The target is a DUF4440 domain-containing protein from Euryarchaeota.

Target sequence: MTLPGTPGPLATVLLAHEKARARAWKEKNTRALDVLLAPDFVEINALGRFSKKEVLKTLLPSLTLHEFIISDPRMVVASPDAAVLIYQCIEDITLKGQRIFGTFHVAAHYAKRENKWVLLVWQITPVSC

Starting binder sequence: NSLFLDFASAGLSADEVEAIIKALFRFFKRRGDDDDDFAVIDPEEREVFEQLIALYNEAKRRQ

Predicted complex (target, then binder):
């Protein structure tokens, strides 16, 4: 039995969404990502800024996510319909034939639209090496 | 800190460090509740990964 301190209901939901996002990336499941991402979704990463269309059609085919582990999740609640899940992660990826292991800071900006939580902005920054 | 020093003193190759990192990914994924493909780790566990990744990158740079 674990001690008290488990994430609250919303944090649990948003963590489940991040798990689903990572699984969709691992599986290159365009349909699963399409459901999770808002129509106006933006990703910001070391390669630049990408719209939902660019993520689905360009990033997803060119980058392979092998492993994704979350550490230290916390949530900042802006309103009943807007929250940011902030965490560190560890990734094992292949990009342009190069294997990369890295640690990163993530800010995942979620909004509740039409009674569903969708990802609006996903920003990832390398932890200094 | 003692883990990093132990592995660094062993002089492991990038391939050997990579194998350790992969085993650690498997360990934490299997430790998860009903989700074998996902894990959430604490800061001490994350530090182990950070140290191993630093060793991997150093070994890779020298190869």
């Amino acid at each position: 039995m674990t001690l008290p301190g488990t994430p609250g209901p919303l944090a649990t939901v948003l963590l489940a969404h991040e798990k689903a996002r990572a699984r969709a990336w691992k599986e290159k499941n365009t349909r699963a990502l399409d459901v999770l991402l808002a129509p106006d979704f933006v990703e910001i990463n070391a390669l630049g800024r990408f719209s939902k269309k660019e993520v689905l059609k360009t990033l997803l085919p060119s980058l392979t996510l092998h492993e994704f582990i979350i550490s230290d999740p916390r949530m900042v609640v802006a309103s009943p319909d807007a929250a940011v899940l902030i965490y560190q992660c560890i990734e094992d990826i292949t990009l342009k034939g190069q294997r990369i292991f890295g640690t990163f800071h993530v800010a995942a900006h979620y909004a509740k639209r039409e009674n569903k939580w969708v990802l609006l902005v996903w920003q990832i920054t390398p932890v200094s090496c | 800190n003692s883990l990093f020093l132990d592995f660094a003193s062993a002089g492991l190759s990038a391939d050997e460090v990579e194998a350790i990192i992969k085993a650690l990914f498997r360990f934490f994924k299997r430790r998860g509740d009903d989700d074998d493909d996902f894990a959430v780790i604490d800061p001490e566990e994350r530090e182990v990964f950070e140290q191993l990744i630093a060793l991997y990158n150093e070994a890779k740079r020298r190869q």

Every structure and binding outcome here is a computed prediction, and none has been checked by experiment.

## Variant 1: F49E

The starting design is the first template, meaning the best design so far and the one that each mutation is made on. Its F49, in helix 3, rests against I69 and I90 on the target's strands. With the mutation F49E, predicted affinity for the target falls sharply, and the template stays as it is.

The variant has no reliable bound pose, so there are no new contacts to inspect. The likely problem is that glutamate brings a charge up against isoleucines, which cannot make up for the water it would have to shed.

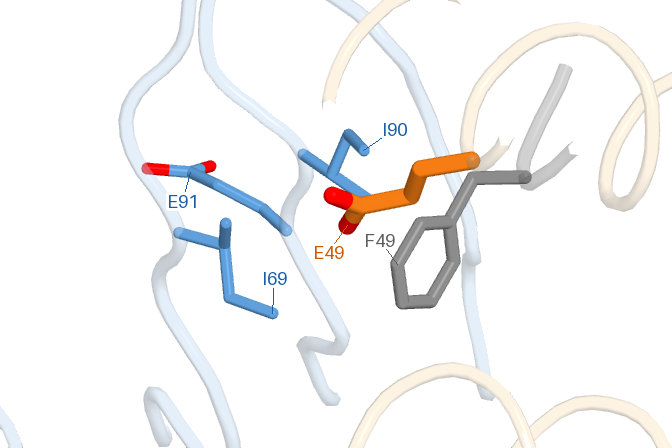
Binder mutation F49E, overlaid on the template's pose, with the old side chain in gray, the new one in orange and target residues I69, I90 and E91 in blue. Here and below, any dashes link polar atoms that lie close in one sampled model; some don't hold up in repeat predictions, and the text doesn't count them.

## Variant 2: D37L

D37 lies in the binder's loop between helices 2 and 3, where its backbone forms a hydrogen bond to the target's K26. The modelled grip of the D37L variant loosens drastically, and the mutation is dropped.

No dependable complex emerges. Leucine has the same backbone atoms, so that hydrogen bond alone doesn't explain the loss. Aspartate may help to shape the loop, or its charge may suit the nearby lysine.

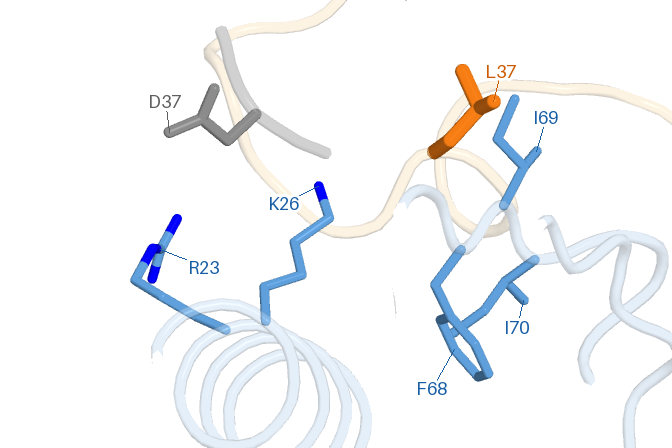
D37L overlaid on the template's pose, with target residues R23, K26, F68, I69 and I70.

## Variant 3: F25V

From helix 2 of the binder, F25 spreads across the target's E67, I69, I90, D92 and F101. The mutation F25V shrinks it considerably. The predicted outcome for binding is no real change, so the template keeps F25.

Valine reaches only E67 and I69. Elsewhere, binder I53 picks up target I90, binder F38 meets target A22, and binder N57 hydrogen bonds to the backbone of target F101, while a salt bridge to target R23 and a contact with target P73 disappear. The gains may offset the losses, making the large ring less essential than it looks.

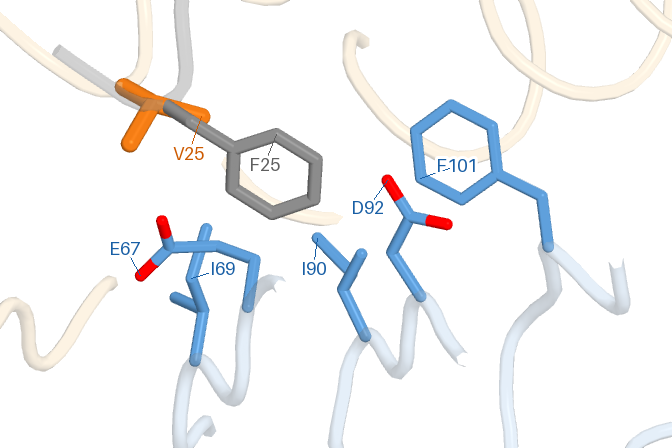
F25V with target residues E67, I69, I90, D92 and F101.

## Variant 4: A39G

The binder's loop residue A39 touches target I69 and shares a backbone hydrogen bond with target I70. In the A39G variant, predicted recognition of the target is about equal to the template's, and the alanine stays.

Glycine gives up the I69 contact but keeps the hydrogen bond, which needs no side chain. The loop also trades salt bridges, losing binder D35 to target R23 and gaining binder D36 to target K19. The alanine's methyl group seems to contribute little.

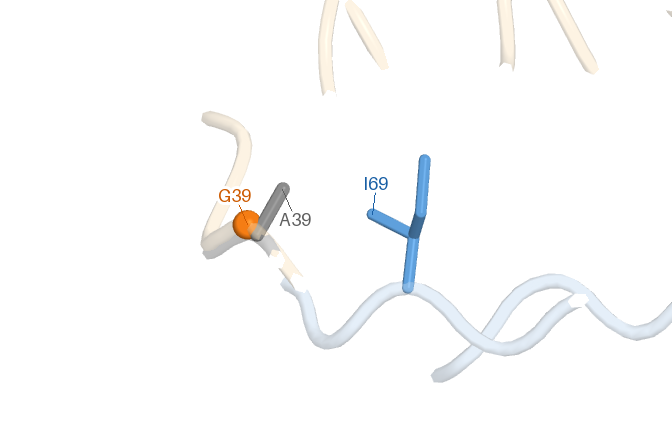
A39G with target residue I69.

## Variant 5: F38V

Next door in the loop, binder F38 lies against K19 on a target helix and I70 on a target strand. With F38V, predicted binding improves, and this variant becomes the template.

Valine keeps both partners and adds target F68. Binder D36 now leans on K19 and forms a salt bridge with it, although the D35 bridge to target R23 and contacts with target I90 and P73 are lost. A compact side chain may fit better between helix and strand, and valine's taste for an extended backbone could help the loop lie along the strand.

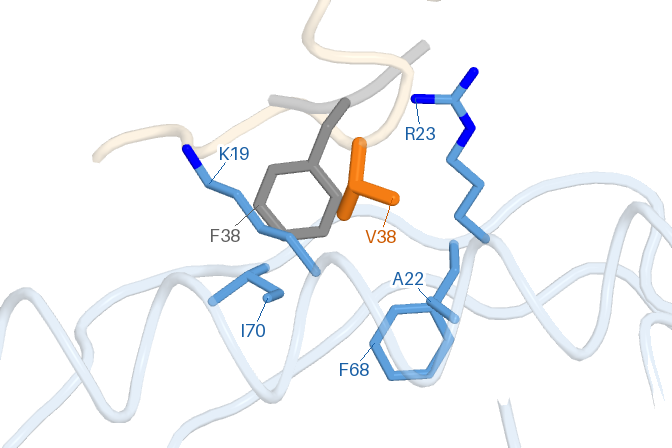
F38V with target residues K19, A22, R23, F68 and I70.

## Variant 6: R30E

R30, in the binder's helix 2, has no lasting contact with the target. The mutation R30E reverses its charge, and predicted affinity holds steady. It is not carried forward.

The glutamate finds no partner on the target either, which probably explains why the sign of the charge matters so little here.

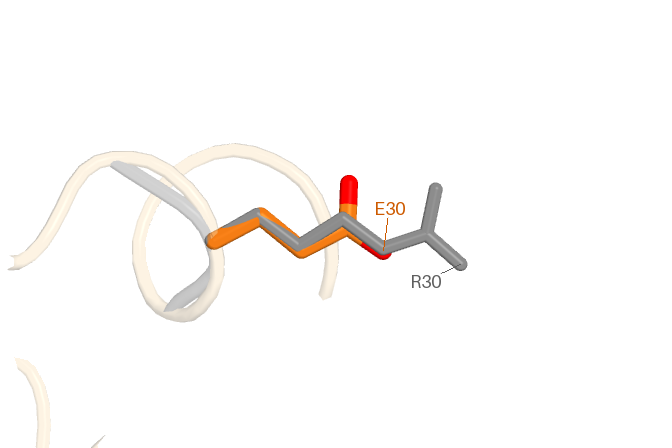
R30E, with no target residue close enough to be drawn.

## Variant 7: I41V

The binder's loop residue I41 sits against target I69 and S71, and its backbone hydrogen bonds to I70 and S71. The computed grip of the I41V variant neither tightens nor loosens, leaving the template unchanged.

Valine no longer packs against S71, but it retains I69 and the hydrogen bonds, while other contacts come and go around the interface. The backbone pairing and a branched, nonpolar side chain appear to be enough.

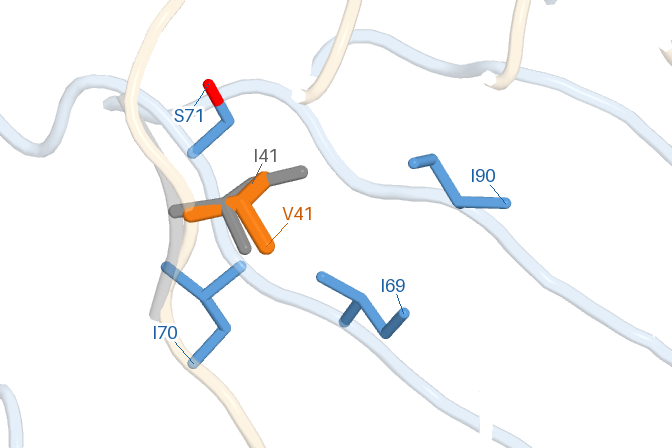
I41V with target residues I69, I70, S71 and I90.

## Variant 8: V40E

Binder V40 rests on target I70, in the middle of the loop segment that runs along the target's strand. Here the mutation is V40E, and the result is a steep decline in predicted binding. The template keeps its valine.

The variant cannot be placed on the target with any confidence. Glutamate probably makes a poor cover for the hydrophobic I70, and it may also unsettle the backbone hydrogen bonds made by binder residues 39 and 41 on either side.

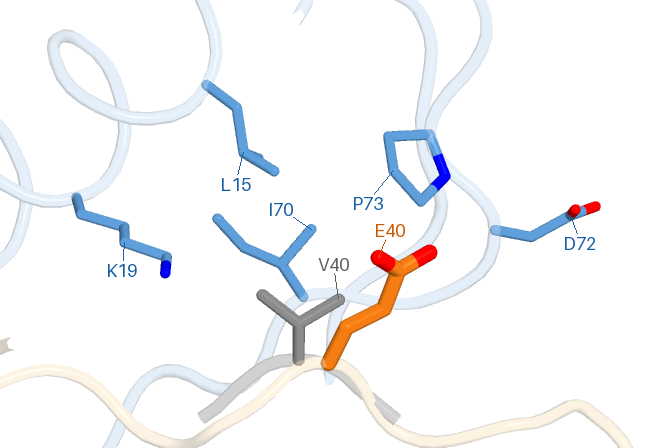
V40E overlaid on the template's pose, with target residues L15, K19, I70, D72 and P73.

## Variant 9: D36Q

In the template, the loop's D36 both touches target K19 and forms a salt bridge with it. The D36Q variant is predicted to recognize the target about as well as the template does, and it is set aside.

Glutamine stays against K19 but, being neutral, loses the salt bridge. That pairing is evidently worth little, perhaps because water competes for it. This also suggests that the bridge was not the main benefit of F38V.

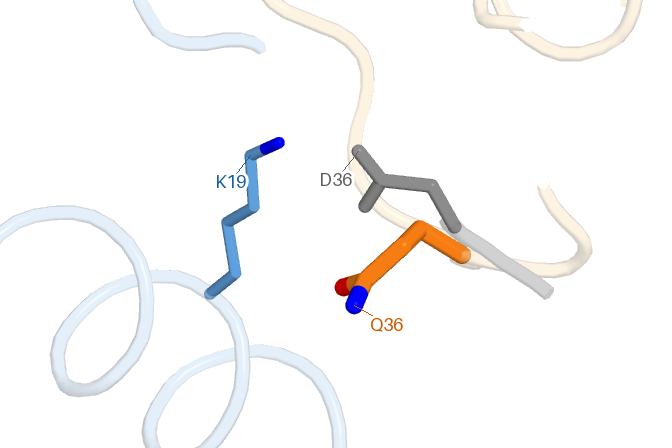
D36Q with target residue K19.

## Variant 10: F49Y

Back in helix 3, binder F49 covers target I69 and I90, and F49Y adds just a hydroxyl to its ring. Predicted binding suffers, so the phenylalanine remains.

Tyrosine touches the same isoleucines, though binder A39 loses its contact with I69. The hydroxyl may crowd this spot or sit without a hydrogen bond partner. Together with the larger loss for F49E, this points to a site that dislikes polar groups, and charged ones most of all.

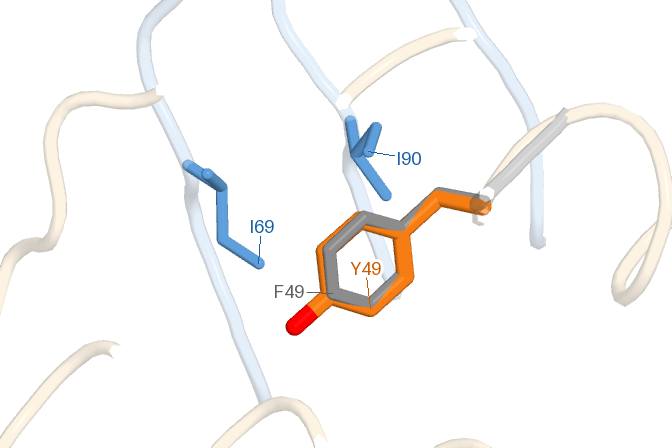
F49Y with target residues I69 and I90.

## Variant 11: I53T

One helical turn further on, binder I53 lies over target F101 and G102. When I53T is introduced, computed affinity falls, and the mutation is discarded.

Threonine still touches F101 but no longer reaches G102, and binder Y56 loses a hydrogen bond to target R99. New contacts from helix 2, to target F101 and I90, don't compensate. Threonine is branched like isoleucine but shorter and more polar, so it probably covers this surface less well.

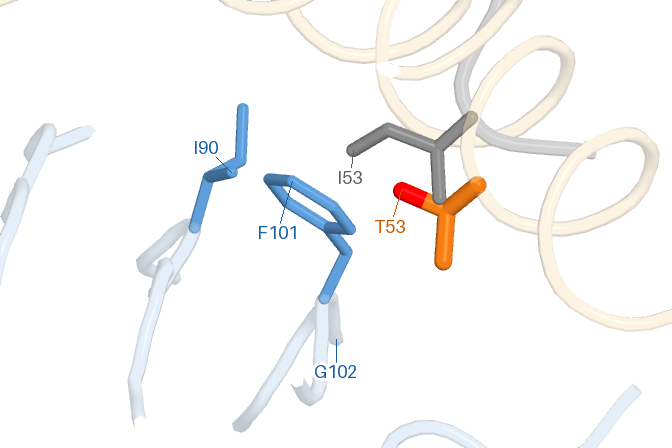
I53T with target residues I90, F101 and G102.

## Variant 12: D35G

The binder's loop residue D35 only grazes target R23 in the current template. The predicted grip of the D35G variant is essentially the same, and the template stands.

Glycine makes no persistent contact with the target. The salt bridge that D35 formed in the starting design had already gone with F38V, so there was probably little left to lose.

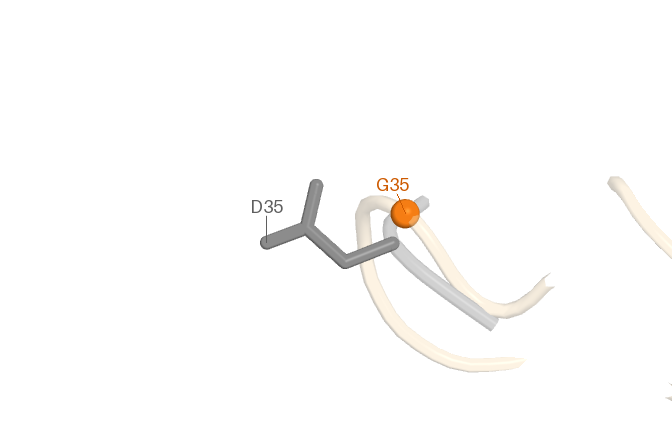
D35G, with no target residue close enough to be drawn.

## Variant 13: F25K

In helix 2 of the template, F25 now contacts target E67, I69 and F101. The mutation F25K puts a positive charge there, and the outcome is a decline in predicted binding. It is not kept.

Lysine touches E67 and I69 and forms a salt bridge with E67, but it loses F101 and comes close to the target's positive K26. Binder K29 meanwhile loses its own bridge to E67, so one ion pair merely replaces another, and binder D36 loses its bridge to target K19. Valine also gave up F101 and was tolerated, so the likelier fault is a charge on a partly hydrophobic surface.

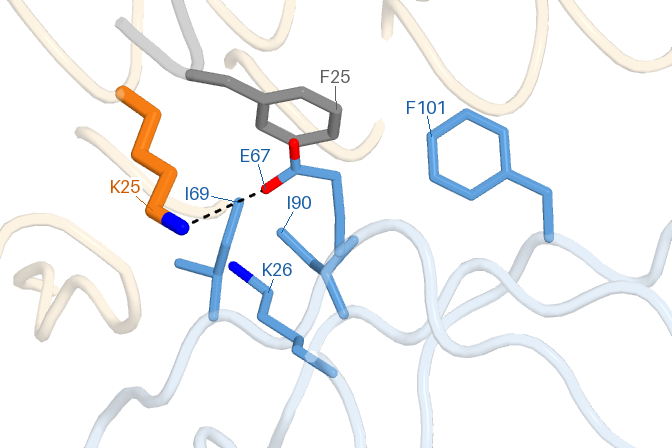
F25K with target residues K26, E67, I69, I90 and F101.

## Variant 14: I53D

This variant returns to binder I53 and its contacts with target F101 and G102. With I53D, modelled recognition of the target is far poorer than in the template, which keeps its isoleucine.

No trustworthy pose is found. Aspartate is short, charged and poorly suited to a helix, and it offers little nonpolar surface to F101. The trend from isoleucine through threonine to aspartate suggests that the cost grows with polarity.

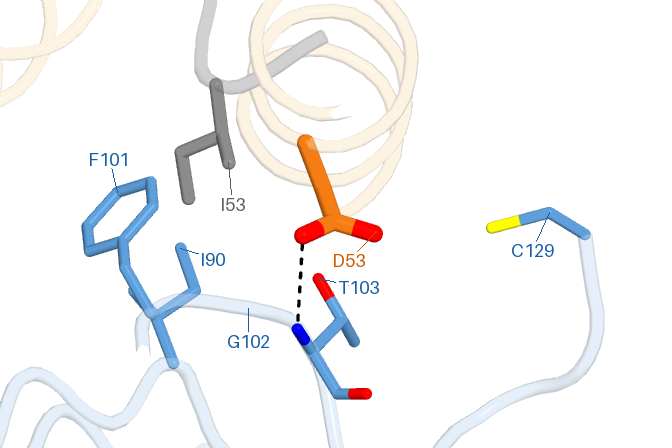
I53D overlaid on the template's pose, with target residues I90, F101, G102, T103 and C129.

## Variant 15: D42N

At the end of the binder's loop, just before helix 3, D42 makes only glancing contact with target S71. Under D42N, predicted binding is unaffected, and the mutation is left behind.

Asparagine brushes S71 and also the target's D72. Removing a negative charge near D72 might sound useful, but the residue seems too peripheral for it to count.

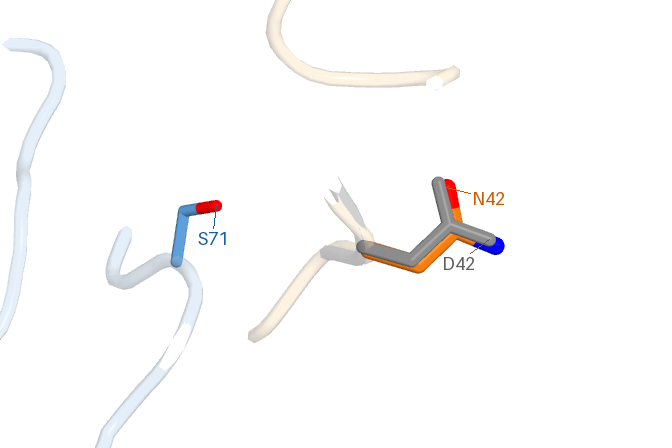
D42N with target residue S71.

## Variant 16: A39P

The loop's A39 still touches target I69 and pairs its backbone with target I70. With the mutation A39P, predicted affinity rises substantially, and the variant becomes the template.

Proline keeps both interactions. It has no amide hydrogen to donate, but its carbonyl can still accept a hydrogen bond. Nearby, binder D37 settles against target K26, albeit close to the like-charged E67, and binder V38 reaches target A22, while D36 no longer packs against target K19. Proline's ring restricts the backbone and may hold the loop in a shape that fits the target. Flexible glycine cost nothing noticeable here, so any such benefit seems particular to proline, whose ring may also cover I69 better.

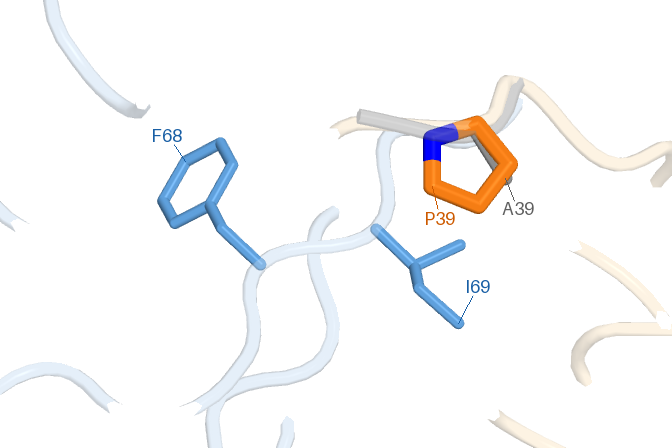
A39P with target residues F68 and I69.

## What this target wants

The best design overall carries F38V and A39P. It has a confidently modelled interface and is predicted to bind far better than the starting design.

Final binder sequence: NSLFLDFASAGLSADEVEAIIKALFRFFKRRGDDDDDVPVIDPEEREVFEQLIALYNEAKRRQ

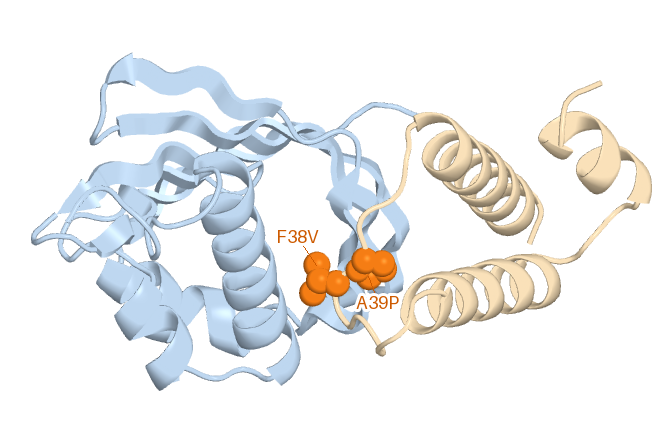
The whole final complex, with the target in pale blue, the binder in pale orange and the side chains that differ from the start as orange spheres.

The predictions favor a binder loop that runs along the target's strand, with backbone hydrogen bonds from positions 39 and 41 to target I70 and S71. They favor valine over phenylalanine at 38, proline at 39, nonpolar valine at 40, and either isoleucine or valine at 41. Aspartate is worth keeping at 37, where it forms a salt bridge with target K26 in the final model.

On the binder's helices, the predictions favor nonpolar cover for the target's I69, I90 and F101: phenylalanine at 49, isoleucine at 53, and phenylalanine or valine at 25. The charges at binder positions 30, 35, 36 and 42 appear to matter little. The changes to avoid are leucine at 37, a hydroxyl at 49 or 53, lysine at 25, and especially an acidic side chain at 40, 49 or 53.